# Mutations in a minibinder against a bacterial nucleotidyltransferase domain-containing protein

The binder covers a mostly helical surface of a bacterial nucleotidyltransferase domain-containing protein, where exposed methionine and aromatic side chains lie among charged and polar ones.

Target sequence: MNIQEITDKLFPVLHGLKEMQIAYLFGSHATGEARKTSDIDIAIVAPELTLDGYMKLWAKVTKAVGTEKIDLVTMGDKPASFRYEVVKEGNVIYCKDDALLNDFEMKTWQEYMDFKHIRAIYRRNFYEGLRHGI

Starting binder sequence: SLLAEVARAFEEAMRDDSPENQRRVRRALKRFFASDAPDDDYNLRIVSGLIDKYLEALEERRQ

In silico complex, binder last:
């Protein structure tokens, strides 16, 4: 099943959920490396979605695509590095509003750069400590 | 260069905040980050500044 087929099958489910802001297809299906046994990896931005709402969404998604080999993850509770990889490598299969998508992706790049900057500071301080005889 | 492509896309979006120009910015950033260009700290500083200015401009238009 290709990206367009997955997108078409999921659009009514995603569009029908008021809490849904953005959905990405990521992983092997997004990179074109998927096999018949590969999970369909879906990441969502739905900050007001409840646990009950998530479970109902899971059931609707599995029914729509015809498999339970689905990895459905929420973006909001993931580290900046995970969100960065999804935005970089994934495909947008739904967005409620282009402005929401634009804001989310700009902040994702910004937060990744902040994370990378902090990592570089820690690495520099470690090597400076070695130079000063620690 | 990918940095020049990002800068041009932001310049156009700052001048004309259309959905098409917003998509061009997102595409240019995706290509930039998918390459080795972010390994250069100077490139990241430029892109970070461009993102900050763009977000400030969008926030001002909401008022």
């Amino acid at each position: 099943m290709n990206i367009q087929e997955i997108t078409d099958k999921l659009f009514p489910v995603l569009h029908g959920l008021k809490e849904m802001q953005i959905a990405y297809l990521f992983g092997s299906h997004a990179t074109g490396e998927a096999r018949k046994t590969s999970d369909i990896d879906i990441a969502i931005v739905a900050p007001e979605l409840t646990l009950d709402g998530y479970m109902k969404l899971w059931a609707k998604v599995t029914k729509a695509v015809g498999t339970e080999k689905i990895d459905l993850v929420t973006m909001g509770d993931k580290p900046a590095s995970f969100r960065y990889e999804v935005v970089k490598e994934g495909n947008v299969i739904y967005c409620k509003d282009d402005a929401l998508l634009n804001d989310f992706e700009m902040k994702t790049w910004q937060e990744y750069m902040d994370f990378k900057h902090i990592r570089a500071i820690y690495r520099r301080n470690f090597y400076e400590g070695l130079r000063h005889g620690i | 260069s990918l940095l020049a492509e990002v800068a041009r896309a932001f310049e156009e979006a700052m001048r004309d905040d259309s959905p098409e120009n917003q998509r061009r910015v997102r595409r240019a950033l995706k290509r930039f980050f998918a390459s080795d260009a972010p390994d250069d700290d100077y490139n990241l500083r430029i892109v970070s500044g461009l993102i900050d200015k763009y977000l400030e401009a969008l926030e001002e238009r909401r008022q």

The 63-residue binder meets this surface with its second and third helices, covering target Y84, M106, W109 and M113 and reaching target D98 and K116. Residues numbered above 63 belong to the target, and every mutation is in the binder. All structures and outcomes here are computed predictions, not laboratory measurements.

## 1. R23P/V25A/L58R

Following R23P/V25A/L58R, the complex is predicted to be less stable than with the starting design. Binder R23 loses its salt bridge to target D98, and the smaller A25 hardly reaches M106. R58 gains a salt bridge to D103, which apparently cannot compensate. Proline may also distort helix 2. The starting design is retained.

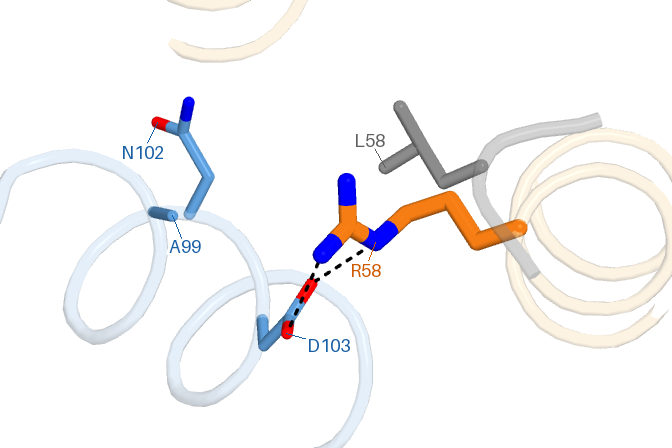
L58R near target A99, N102 and D103, with the old side chain gray, the new one orange and target residues blue. These views use one predicted model apiece and draw its polar contacts as dashes; the text follows the consensus of the predictions, so the two can differ.

## 2. Q22E/L44K

Q22E/L44K gives a large loss of predicted affinity and is discarded. Binder E22 still rests against target N102. K44, however, gives up leucine's packing on M113 and K116 and brings a positive charge close to K116, which plausibly repels it. The backbone hydrogen bond from binder P38 to K116 also disappears.

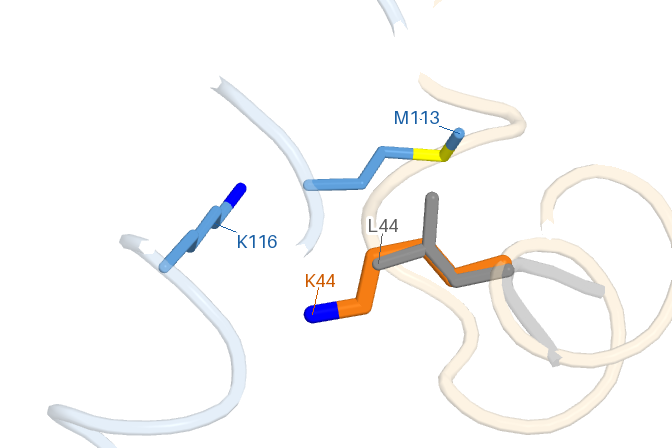
L44K beside target M113 and K116.

## 3. K30N

K30N, placed in the starting design, seems highly unfavorable to modelled binding and is not kept. Binder K30 lies along target K88 and hydrogen-bonds to the backbone of G90, whereas asparagine only grazes V87, K88 and W109. Binder F33 and P38 also lose their backbone hydrogen bonds to the target. This single mutation suggests that lysine's reach, and perhaps its charge, helps anchor helix 2.

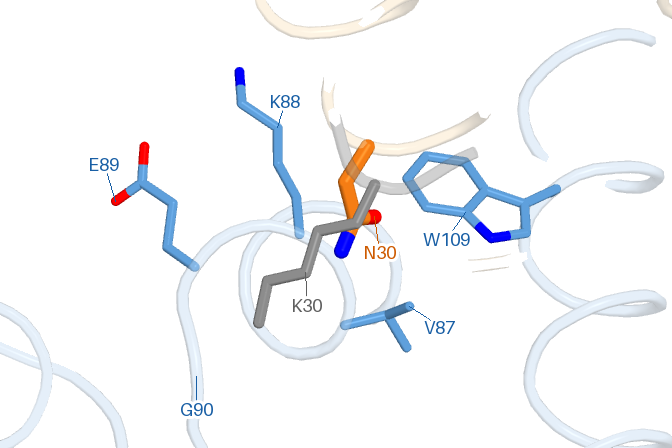
K30N with target V87, K88, G90 and W109.

## 4. P19W/S48G

The binder with P19W/S48G is predicted to roughly match the starting design, which stays in place. Binder W19 packs against target D98 and A99, where proline made little contact, while G48 gives up most of serine's contact with M113. A gain and a loss may cancel, or neither may matter much.

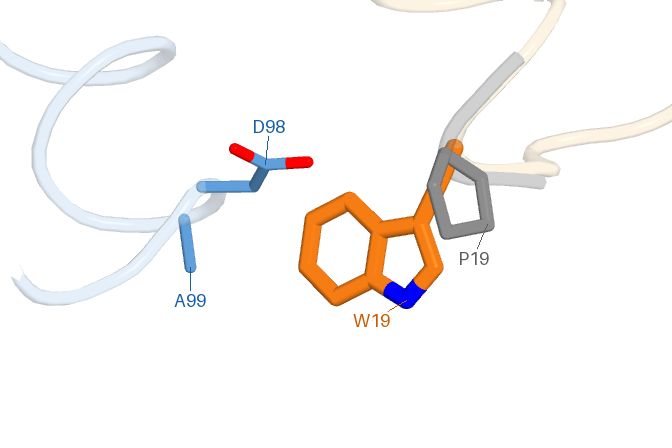
P19W beside target D98 and A99.

## 5. R26E/F33R

For R26E/F33R, computed binding is greatly weakened relative to the starting design, and the pair is rejected. Binder R26 originally lies against target L101 and E105 and hydrogen-bonds to N102, while F33 sits among Y84, K88, W109 and M113. The variant cannot be placed reliably, so its contacts are unknown. An acid near E105 and a charge in a largely hydrophobic site are both plausible liabilities.

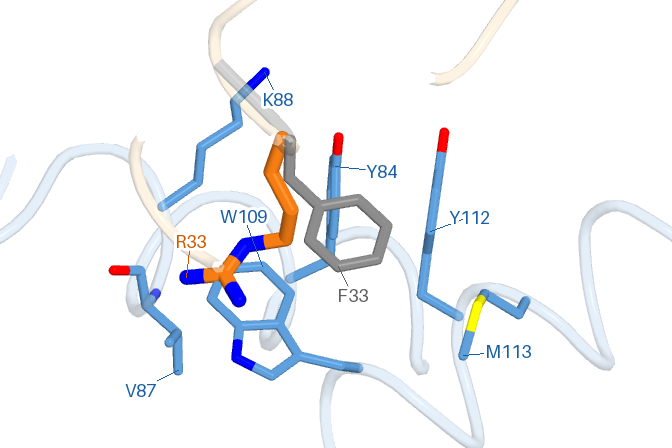
F33R laid onto the earlier design's pose, among target Y84, K88, W109 and M113.

## 6. D39E/Y54L/L58M

The D39E/Y54L/L58M variant is predicted to bind less well and is dropped. Binder E39 keeps the negative charge but not the salt bridge to target K116. L54 lacks tyrosine's hydrogen bond to N102 and most of its packing on M106. Position 58 stays marginal, so the other two mutations are the likelier causes.

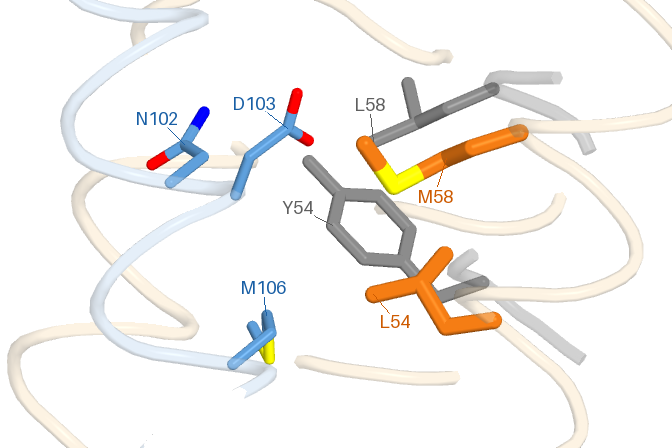
Y54L/L58M near target N102, D103 and M106.

## 7. R23Q/L44F/Y54F

Following R23Q/L44F/Y54F, the modelled complex is less stable, and the starting design stands. Neutral Q23 loses the salt bridge to target D98. Binder F54 still covers M106 but has no hydroxyl to bond with N102, while F44 keeps leucine's partners, M113 and K116. The lost polar contacts may explain the decline, despite new ones from binder Q22 and R26.

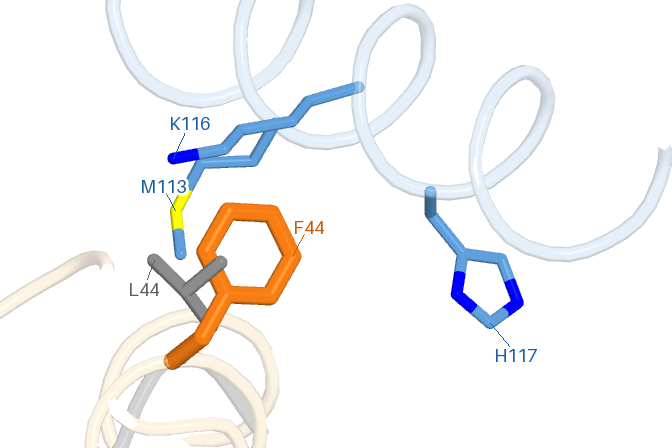
L44F with target M113, K116 and H117.

## 8. K30E/A34V

K30E/A34V brings a steep fall in predicted affinity and is set aside. No dependable bound arrangement emerges. Binder A34 originally only brushes target K88, whereas K30 donates a hydrogen bond to the G90 backbone, which glutamate cannot do. That fits the K30N result, although valine may contribute.

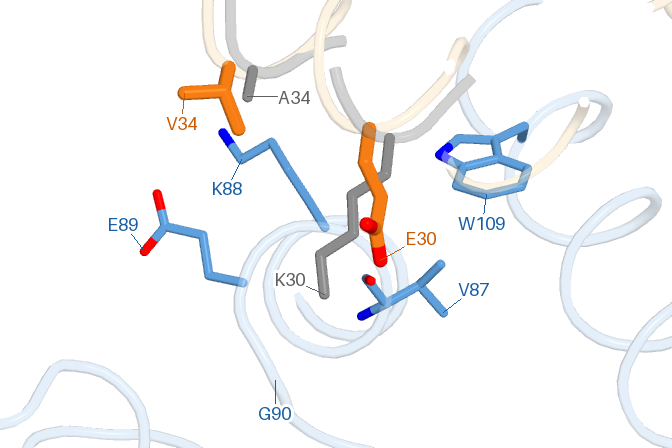
K30E/A34V near target K88, E89 and G90.

## 9. Q22N/F33W/L44K

In the starting design, Q22N/F33W/L44K appears unfavorable to predicted binding and is not adopted. Binder N22 still contacts target N102. W33 keeps phenylalanine's packing partners but loses the backbone hydrogen bond to Y84. K44 again puts a like charge near K116, but here it retains contact with M113, possibly making the loss milder than in design 2.

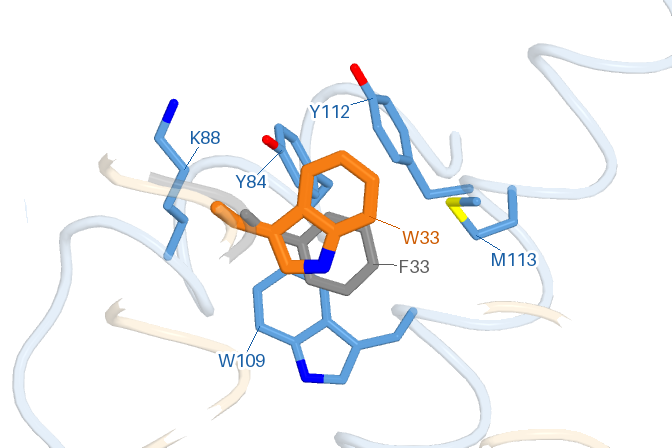
F33W among target Y84, K88, W109 and M113.

## 10. R45Q

The binder with R45Q is predicted to outbind the starting design and becomes the best design so far. Neither arginine nor glutamine at this helix 3 position touches the target consistently, so the contacts do not explain the gain.

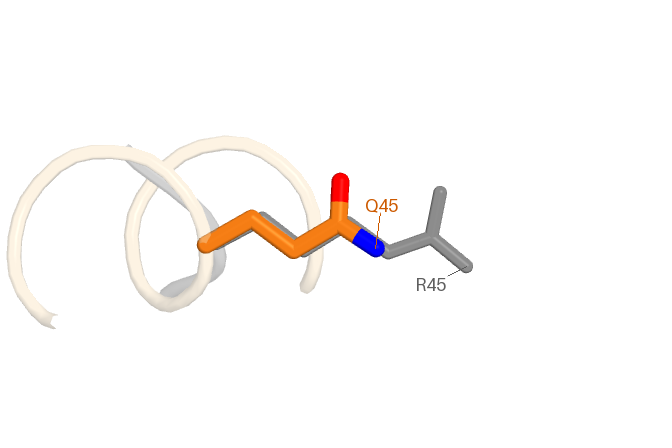
R45Q, with no target residue close enough to be drawn.

## 11. A34L/P38A

With A34L/P38A, computed binding improves relative to the R45Q design, and both mutations are carried forward. On helix 2, L34 packs against target K88, which alanine scarcely reached, probably using the lysine's hydrocarbon stem. In the loop, A38 gives up only a faint contact with K116. Binder R26 also gains salt bridges to D98 and E105, so the benefit may have several sources.

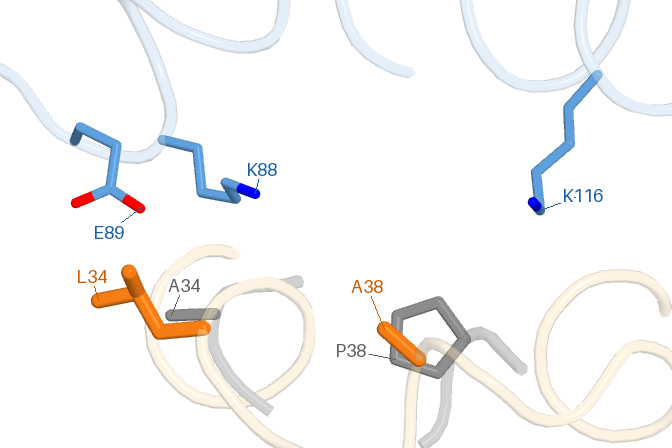
A34L/P38A with target K88, E89 and K116.

## 12. R26T/L34A/L44F

The R26T/L34A/L44F variant is expected to bind far worse than the best design so far and is dropped. Binder R26 bridges target D98 and E105, hydrogen-bonds to N102 and lies against L101 and M106; the short threonine packs only against W109. A34 surrenders the packing on K88, and binder K30 loses its bond to G90. F44 keeps leucine's partners. Losing arginine's network is a likely cause, though it is not isolated.

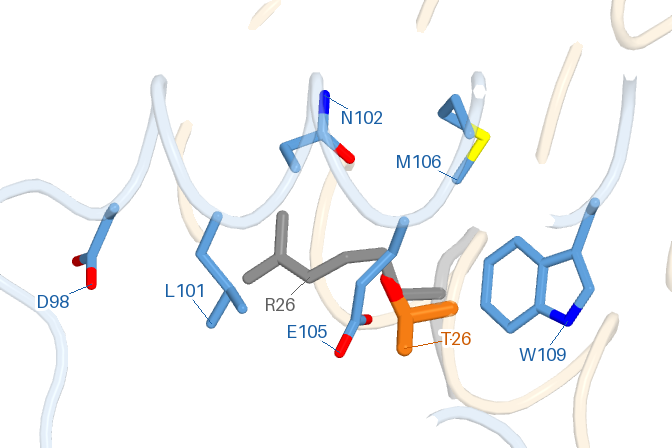
R26T among target D98, N102, E105 and W109.

## 13. L29H

Following L29H, the predicted complex is less stable, so leucine stays. Histidine on helix 2 contacts the same target residues, M106 and W109, but its polar ring probably suits these hydrophobic neighbors less well. Binder R26 also loses its salt bridge to E105.

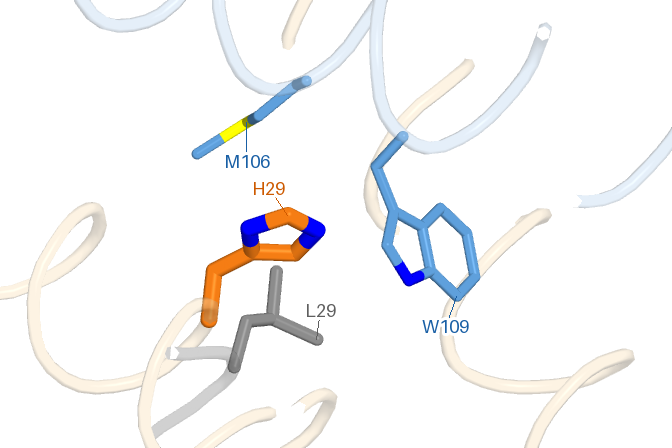
L29H against target M106 and W109.

## 14. L55R

L55R leaves predicted affinity about level with the best design so far and is not carried forward. Arginine on helix 3 keeps leucine's contacts with target M106 and K107, presumably through its aliphatic stem, but loses Q110. Binder S48 gains a hydrogen bond to Q110 while R26 loses its salt bridge to E105, and such changes may offset each other.

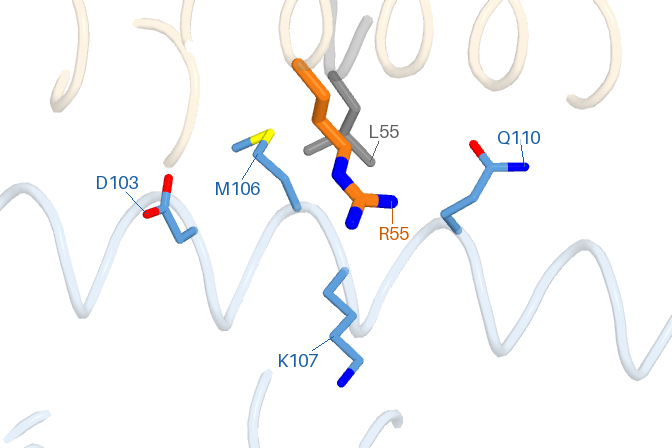
L55R near target D103, M106, K107 and Q110.

## 15. L29W

L29W, placed in the best design so far, seems unfavorable to modelled binding and is rejected. Tryptophan reaches target E105 as well as M106 and W109, but the binder shifts and its R26 no longer packs against E105 or M106. As with histidine, an aromatic ring appears to fit this space less well than leucine.

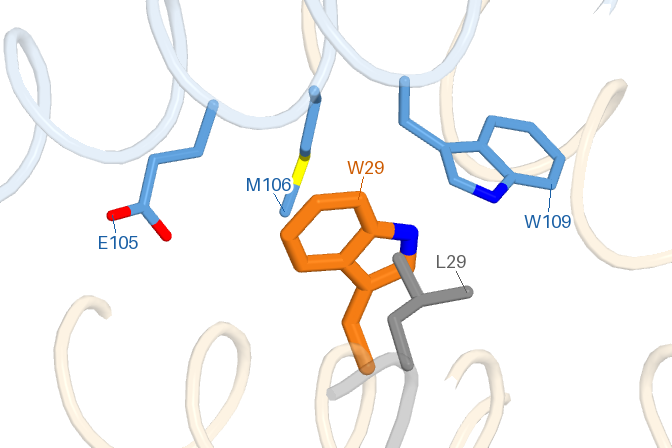
L29W against target E105, M106 and W109.

## 16. F10W/L29I/R62N

The binder with F10W/L29I/R62N is predicted to underperform the best design so far and is discarded. W10 on helix 1 loses a faint contact with target M106, and N62 loses the salt bridge to D103. I29 still meets M106 and W109. Both the missing charge pair and isoleucine's different branching could contribute.

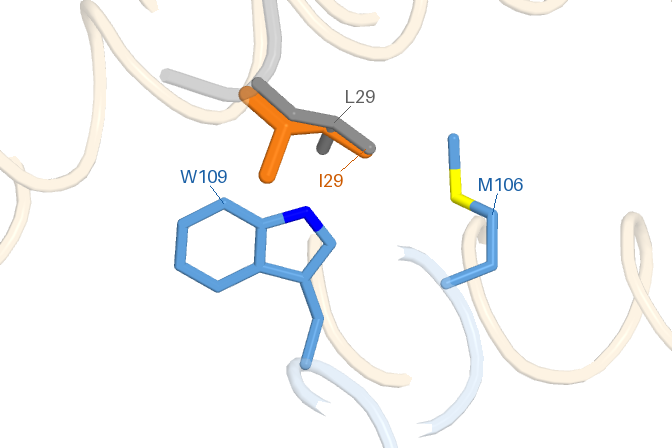
L29I beside target M106 and W109.

## 17. P19V/Q22S/I51V

For P19V/Q22S/I51V, computed binding is improved, and this becomes the best design so far. Binder V19 adds packing on target D98, while the shorter S22 largely withdraws from N102. On helix 3, V51 keeps Q110 and trades W109 for M113, which binder V47 also comes to contact. Better coverage of D98 and M113 may underlie the gain, but no single mutation can be credited.

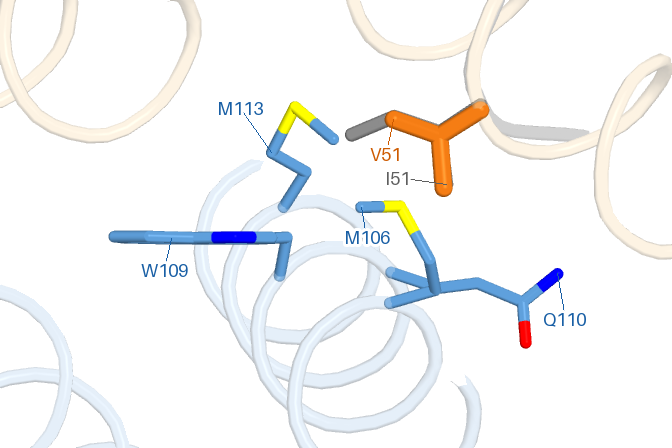
I51V with target M106, W109, Q110 and M113.

## 18. S48L/L55P

The S48L/L55P variant is predicted to bind far worse and is dropped. Beforehand, binder S48 touches target M113, and L55 lies on M106, K107 and Q110; afterward, the binder has no reliable placement. Since position 55 accepts arginine, disruption of helix 3 by proline is a reasonable inference, although the bulkier L48 may also crowd M113.

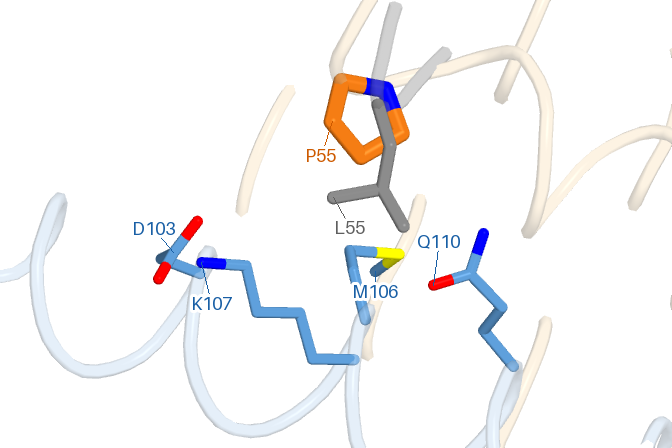
L55P laid onto the earlier design's pose, near target M106, K107 and Q110.

## The best design and what the target wants

The best design overall is design 17, carrying P19V/Q22S/A34L/P38A/R45Q/I51V. It is predicted to bind far better than the starting design, and its interface is modelled with confidence.

Final binder sequence: SLLAEVARAFEEAMRDDSVENSRRVRRALKRFFLSDAADDDYNLQIVSGLVDKYLEALEERRQ

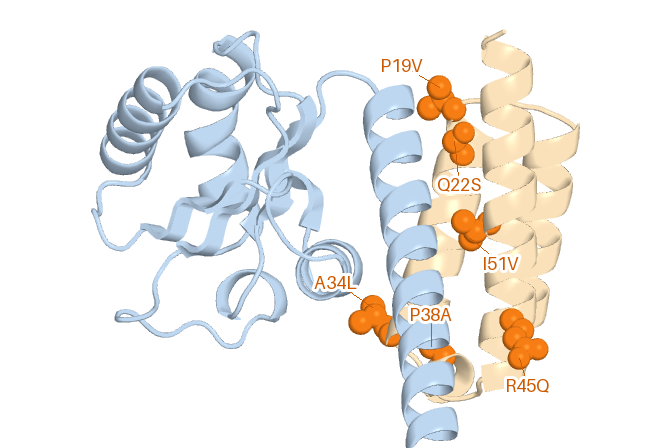
The whole final complex, with the target pale blue, the binder pale orange and side chains that differ from the start as orange spheres.

The predictions favor hydrophobic coverage of target M106, W109 and M113, supplied by binder V25, L29 and F33 on helix 2 and L44, V47, V51, Y54 and L55 on helix 3. Position 29 prefers leucine to histidine or tryptophan, whereas position 55 tolerates arginine.

Around this core, they favor long side chains that reach polar partners. The clearest case is binder K30, bonded to the target G90 backbone. Combined mutations also support R26 among target D98, N102 and E105, the Y54 hydroxyl at N102, and R23 and R62 paired with D98 and D103. Leucine at 34 and valines at 19 and 51 belong to favorable combinations, and glutamine at 45 helps without a steady contact.

The predictions argue against shortening K30. Less directly, they disfavor acids at binder positions 26 and 30, arginine at 33, lysine at 44 beside target K116, and proline at helical positions 23 and 55.